# Mutations in a nanobody designed against a barstar family protein

Target, a barstar family protein from a Clostridiales bacterium: MNIYLLDGKDMTNRDEAYRVIAREMNLPEWFGNNLDALYDCLSEQSKDTAVIFVNTAIAEENLGEYSEKMLACFRDAAQECGYFFKEKR

Starting binder, a 126-residue nanobody: QVQLQESGGGLVQAGGSLRLSCAASGNNFVFIERGWYRQAPGKERELVASITIGRPPEYADSVKGRFTISRDNAKNTVYLQMNSLKPEDTAVYYCAALALDLTPDGRFNDGLFDYWGQGTQVTVSS

The site comprised target strand residues N2, I3, L5, D7, T49, A50, I52, V54, F84, K86 and K88, helical K9, D10 and E24, and loop residues M1 and D48. Numbering is sequential along each chain, with no antibody scheme, and residues are the binder's unless marked as the target's.

All structures and outcomes were computed, so experiments might show different effects. Each candidate was built from the incumbent, the best design up to that point, and compared with it.

1. The R55->N, D114->W variant was predicted to perform worse than the incumbent. R55, in CDR2, had formed salt bridges with target D10 and E24 and a hydrogen bond to the backbone of target L5, while D114, in CDR3, had paired with target K88. The candidate could not be placed reliably, but removing both charges was a plausible cause.

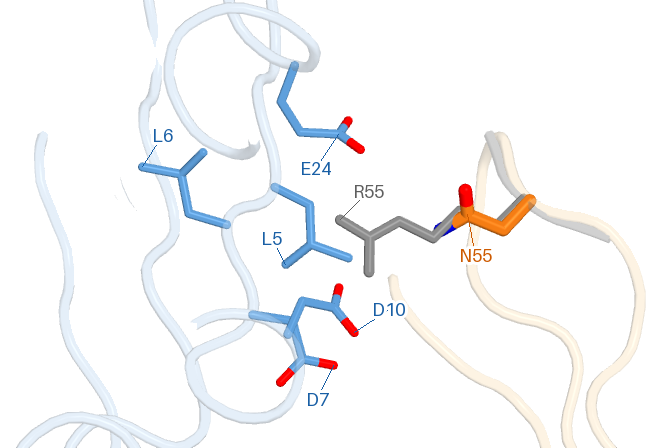
R55->N overlaid on the earlier pose near target L5, D10 and E24, with the old side chain gray, the new one orange and target residues blue. Each close-up shows one of several predicted models, with close polar atoms joined by dashes; the text goes by what most predictions agree on, which may be fewer bonds.

2. E58->L with F108->H was predicted to preserve affinity. F108, in CDR3, had rested against target M1, I3, T49, A50 and F84, whereas the more polar histidine met target Q79 in a shifted pose. E58, in CDR2, had only grazed target K9, and leucine found no steady partner. R55 lost its bridge to target D10 but packed against target L5. The contacts did not explain the tie, and the incumbent stayed.

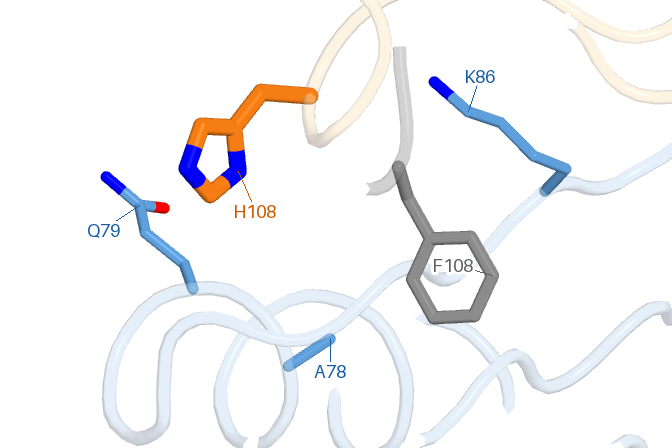
F108->H with target A78, Q79 and K86, the old binder overlaid on the new pose.

3. Introducing I32->M, R55->V, F108->Y and N109->D produced a predicted loss in binding. No dependable pose emerged. Valine could not replace the salt bridges of R55, and tyrosine added a hydroxyl to a ring with largely nonpolar neighbors. Either might have mattered, as might altering I32, in CDR1, against target L5, or charging position 109 beside target F84.

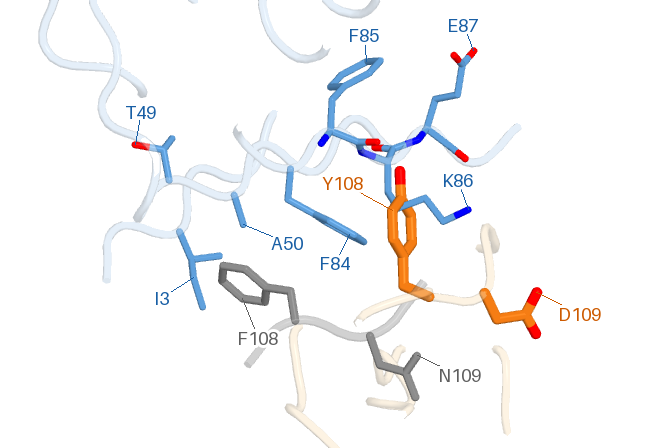
F108->Y and N109->D overlaid on the earlier pose near target I3, A50 and F84.

4. Taken together, N28->L and V30->I appeared binding-neutral in the model. Neither CDR1 residue had held a steady contact. L28 still had none, while the longer I30 reached target M1 and I3. This added packing brought no net gain, and the starting design remained the incumbent.

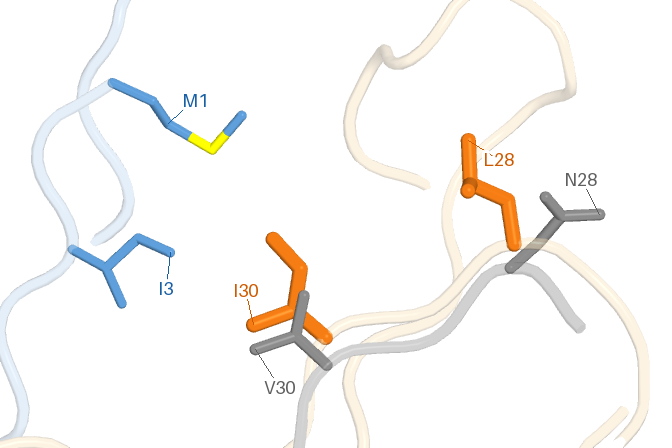
V30->I and N28->L with target M1 and I3.

5. The R55->K, D114->L variant fared worse than the incumbent in the prediction. Its position on the target was uncertain. Lysine kept the positive charge at 55, but leucine could not form a salt bridge with target K88, which may have contributed.

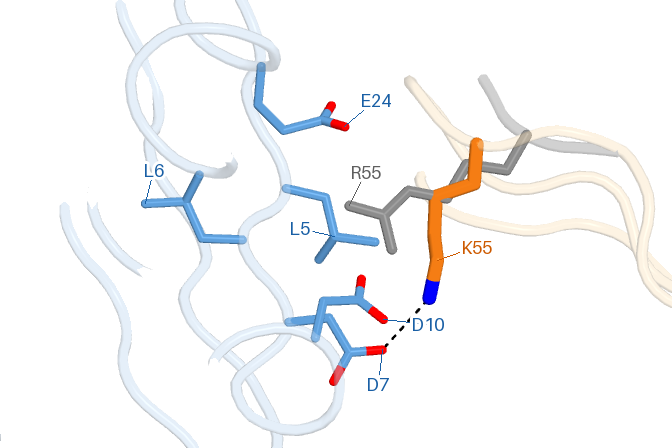
R55->K with target L5, D7, D10 and E24.

6. The combination of R55->N, G106->L, F108->I and D110->G was predicted to reduce affinity. It removed the charge at 55, the aromatic ring at 108 and the acid that had paired with target K86, and added bulk where G106 had brushed target M1. Without a reliable pose, these effects could not be separated.

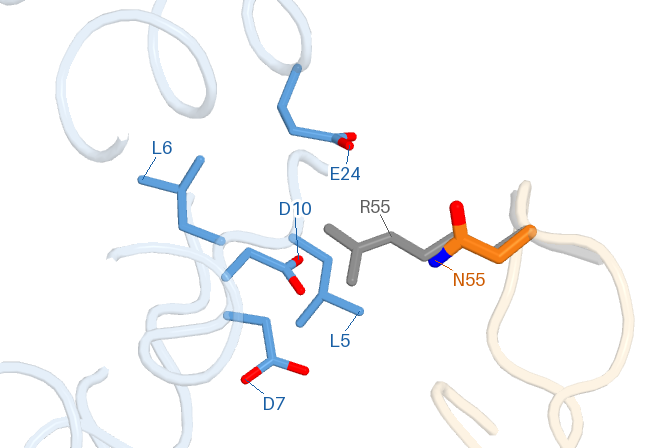
R55->N overlaid on the earlier pose near target L5, D10 and E24.

7. Introducing I32->F and D114->A lowered predicted binding. The pose was again unresolved. Phenylalanine may have been too bulky where I32 met target L5, and this was another unfavorable candidate lacking an acid opposite target K88.

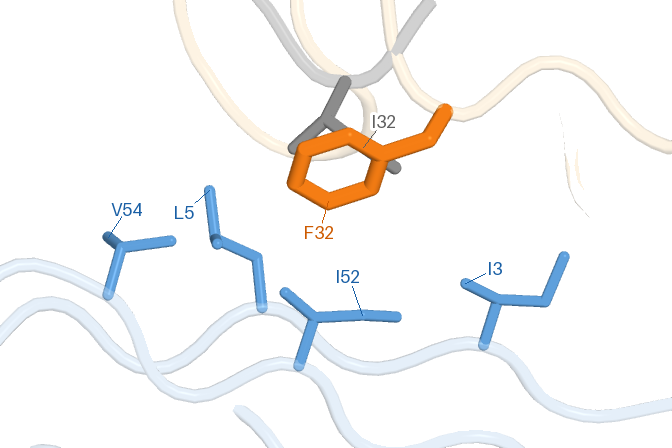
I32->F with target I3, L5, I52 and V54.

8. Taken together, V30->I, R55->K, N109->G and D114->E appeared to favor binding in the model. I30 packed against target I3, K55 bridged target D7 and D10, and G109 stayed marginal to target F84. The longer E114 kept the salt bridge to target K88 and also packed against it. I32 lost its packing with target L5, and D110 its bridge to target K86. The contrast with candidate 5, which also carried K55, suggested a role for the acid at 114, although no mutation was isolated. This candidate became the incumbent.

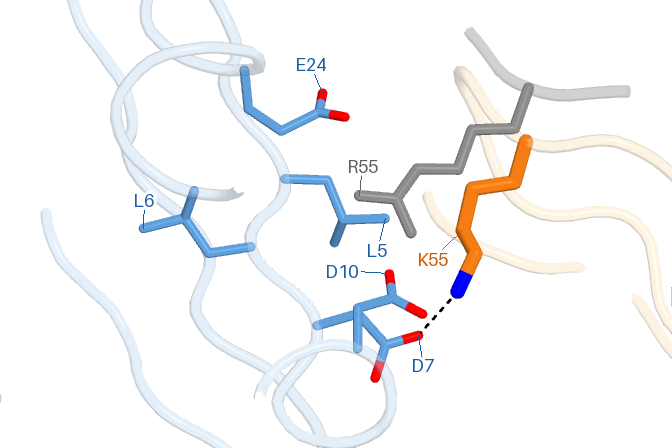
R55->K with target L5, D7, D10 and E24.

9. The I30->H, I32->T, G109->S, D110->E variant was predicted to perform far worse than the incumbent. It yielded no trustworthy pose. The CDR3 mutations affected only light contacts with target F84 and K86. The CDR1 mutations put polar groups near target I3, L5 and I52, a likely mismatch with that hydrophobic surface.

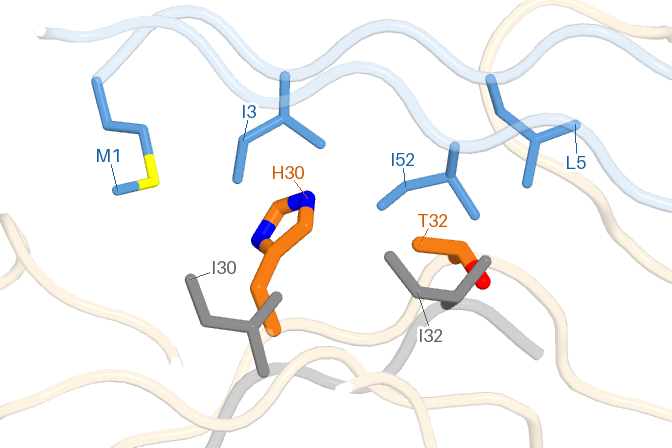
I30->H and I32->T with target M1, I3, L5 and I52.

10. The CDR3 set L100->F, F108->W, G111->P and L112->G was predicted to reduce affinity sharply. L100 had packed against target I52 and F84, and L112 against target I52 and K86. No pose was established, but larger rings at 100 and 108, a constraining proline and the loss of a leucine side chain could each have disturbed the loop's fit.

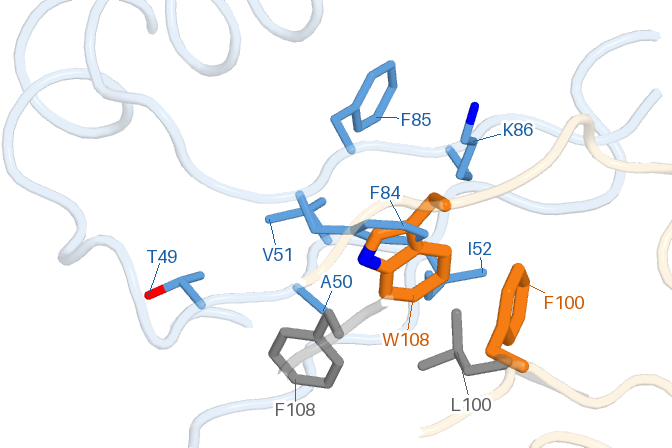
F108->W and L100->F overlaid on the earlier pose near target A50, I52 and F84.

11. Introducing I30->V and L100->Y produced a large predicted loss in binding. The candidate could not be positioned with confidence. Valine shortened the side chain that had reached target I3. Because V30->I had made little difference in candidate 4, crowding of target I52 and F84 by the tyrosine seemed the likelier cause.

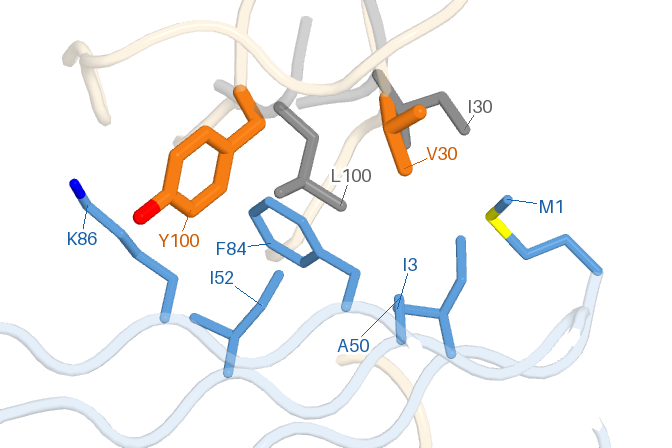
L100->Y and I30->V with target I3, I52 and F84.

12. As a pair, L98->Q and G111->S appeared to disfavor binding in the model. In CDR3, Q98 replaced leucine's packing against target K88 with a hydrogen bond, while S111 only skimmed target F84. I30 gained target M1, but the bridges from E114 to target K88 and K55 to target D10 disappeared, as did the packing of L112 against target I52. The new contacts apparently did not offset these losses.

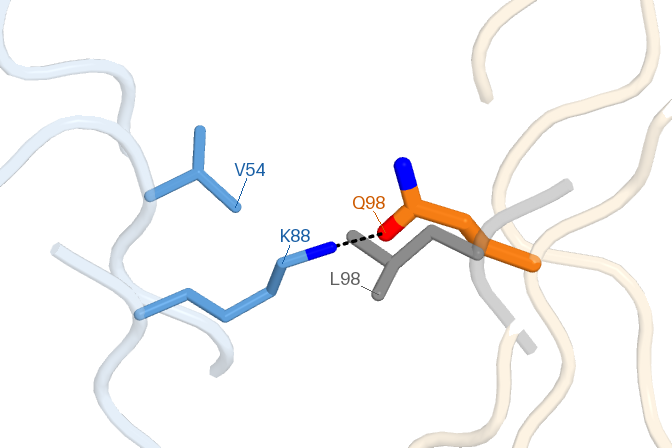
L98->Q with target V54 and K88.

13. The K55->R, L112->N variant was predicted to perform on par with the incumbent. Arginine made only glancing contact with the acids that lysine had bridged, and N112 lost its hold on target I52 and K86. Neighboring F113 took over both of those residues, which may have compensated. Neither mutation was retained.

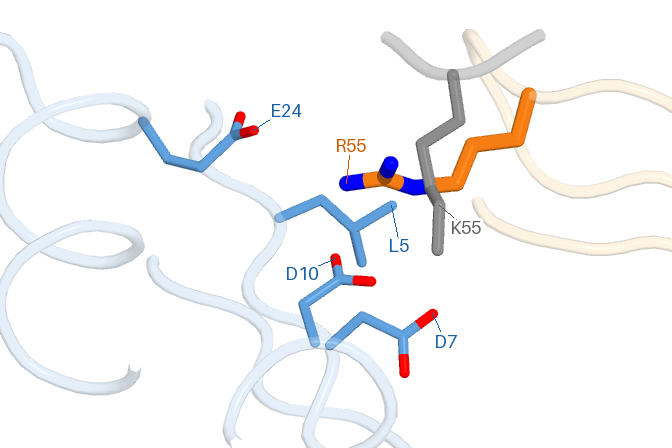
K55->R with target L5, D7, D10 and E24.

14. E58->K with D110->F was predicted to reduce affinity. E58 had paired with target K9 in the incumbent, and the charge reversal removed that bridge. F110 merely brushed target F84. I32 gained packing against target L5 and I52, but K55 lost target D7 and L100 lost target I52. Weaker charge pairing by CDR2 was one possible explanation.

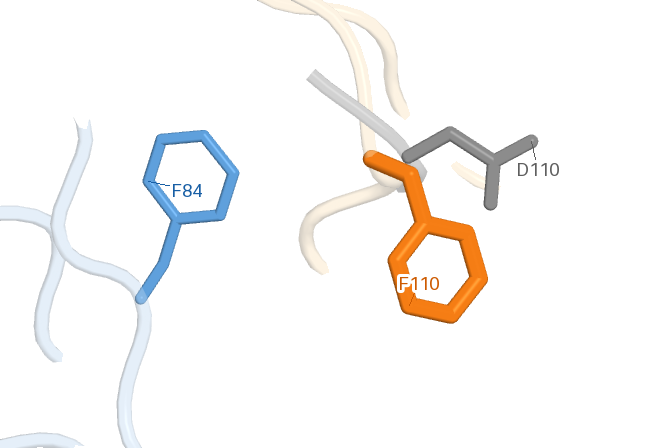
D110->F with target F84.

15. Introducing E33->T and L100->I produced a predicted gain in binding. I100 kept leucine's partners, target I52 and F84, with a differently branched side chain. In CDR1, T33 lightly touched target L5, and adjacent I32 now packed against target L5 and I52. K55 switched from target D7 and D10 to target E24, and E58 lost its bridge. Better hydrophobic fit may have outweighed the lost charge pairs. Both mutations entered the incumbent.

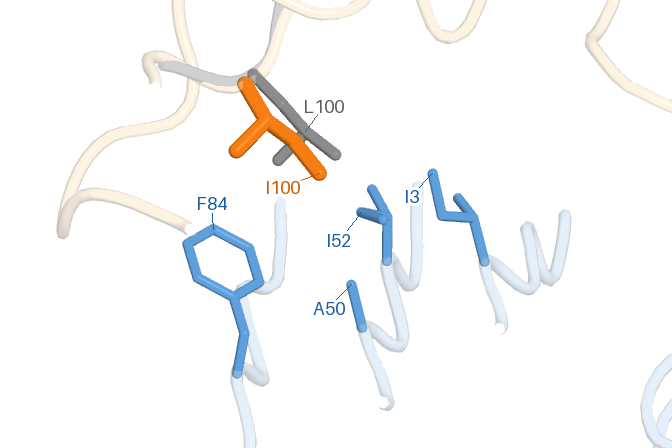
L100->I with target I3, A50, I52 and F84.

16. Taken together, T52->S and G111->A appeared to favor binding in the model. Serine eased the contact of CDR2 with target L5, while alanine lightly touched target K86 as well as F84. K55 left target E24 and regained target D7 and D10, although E58 came near the like-charged target D7. The restored bridges may have accounted for the gain. This candidate replaced the incumbent.

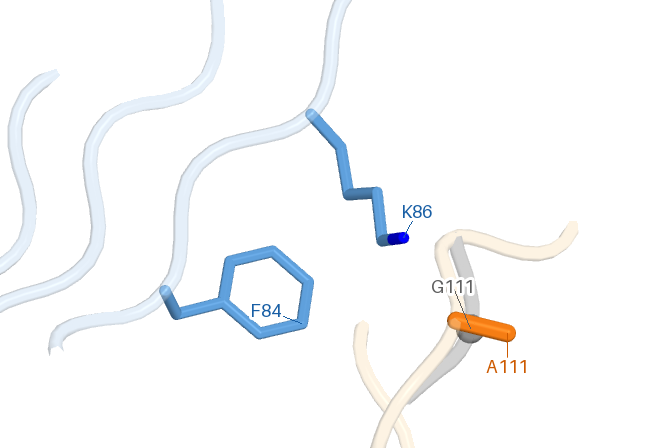
G111->A with target F84 and K86.

17. The S52->N, G54->M, D110->N, A111->K variant was predicted to perform worse than the incumbent. N52 packed against target L5, while M54 and K111 made only faint contacts. A backbone hydrogen bond between position 110 and target K86 was lost. K55 also lost target D7 and approached the positive target R23, suggesting poorer charge pairing.

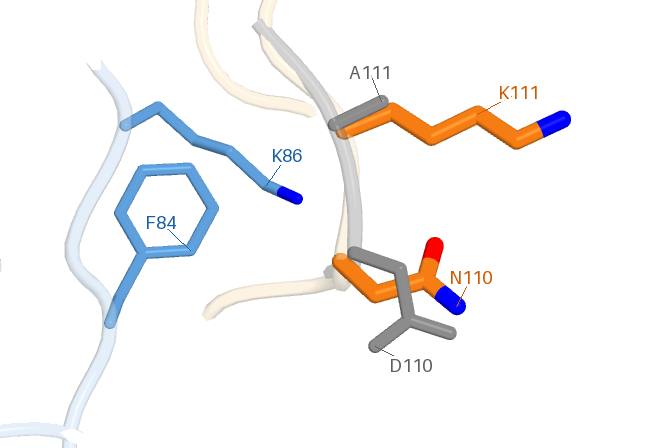
D110->N and A111->K with target F84 and K86.

18. D101->L with D110->L was predicted to preserve affinity. Position 101, in CDR3, stayed clear of the target, and L110 traded the backbone hydrogen bond for slight contact with target F84. F108 left target M1, I3 and T49 and met target K47, while L102 took over target M1. This exchange may have balanced out, and the incumbent stayed.

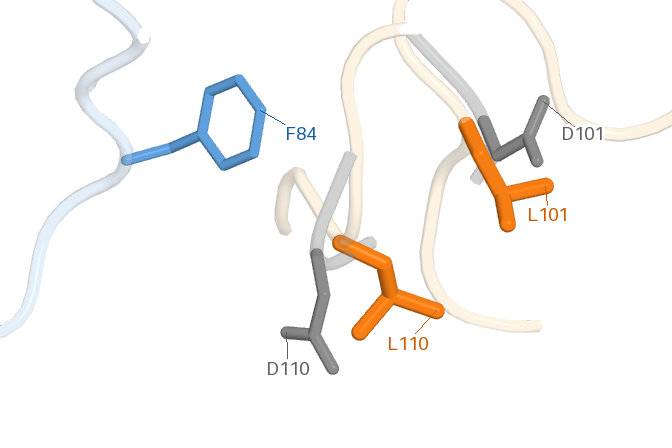
D110->L and D101->L with target F84.

19. Introducing S52->M and G109->I produced a large predicted loss in binding. M52 packed against target L5 and V54, I109 remained peripheral to target F84, and D110 formed a salt bridge with target K86. However, I32 lost target L5, and both I53 and F108 lost target I3. The added bulk may have pushed these residues off the hydrophobic surface.

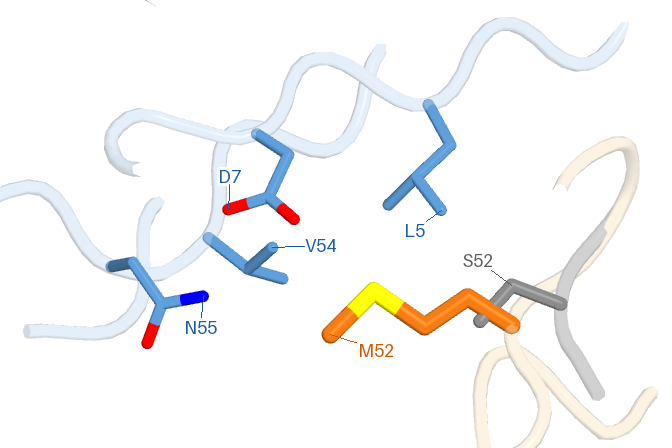
S52->M with target L5, D7 and V54.

Candidate 16 was the best overall, carrying V30->I, E33->T, T52->S, R55->K, L100->I, N109->G, G111->A and D114->E. It was predicted to bind far better than the starting design, with moderate confidence in the interface.

Final sequence: QVQLQESGGGLVQAGGSLRLSCAASGNNFIFITRGWYRQAPGKERELVASISIGKPPEYADSVKGRFTISRDNAKNTVYLQMNSLKPEDTAVYYCAALAIDLTPDGRFGDALFEYWGQGTQVTVSS

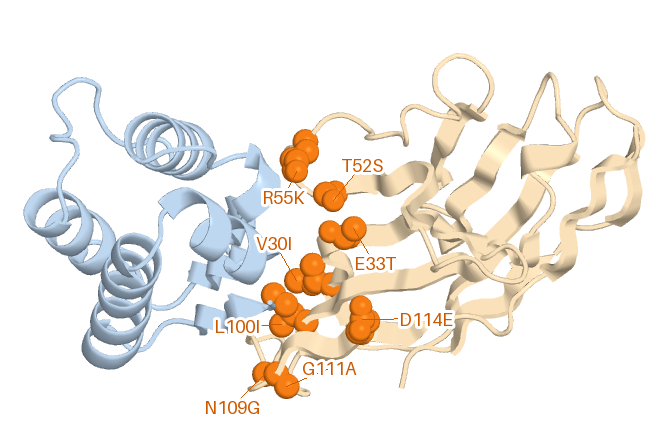
The final complex, with the target pale blue, the binder pale orange and side chains that differ from the start as orange spheres.

The predictions favored hydrophobic coverage of target I3, L5, I52 and F84, supplied by isoleucines at 30, 32, 53 and 100 together with F108 and L112. The last two could change without net loss in candidates where other contacts rearranged. Around this surface, the favored arrangement placed a positive residue at 55 facing target D7 and D10, an acid at 58 near target K9, and an acid at 114 with L98 against target K88. Small residues at 52, 109 and 111 accompanied the gains.

Features to avoid were aromatic rings at 100, polar residues at 30 and 32, larger side chains at 52, and loss of charge at 55 or 114. Each was tested only alongside other mutations, so these predicted preferences remained inferences from combinations.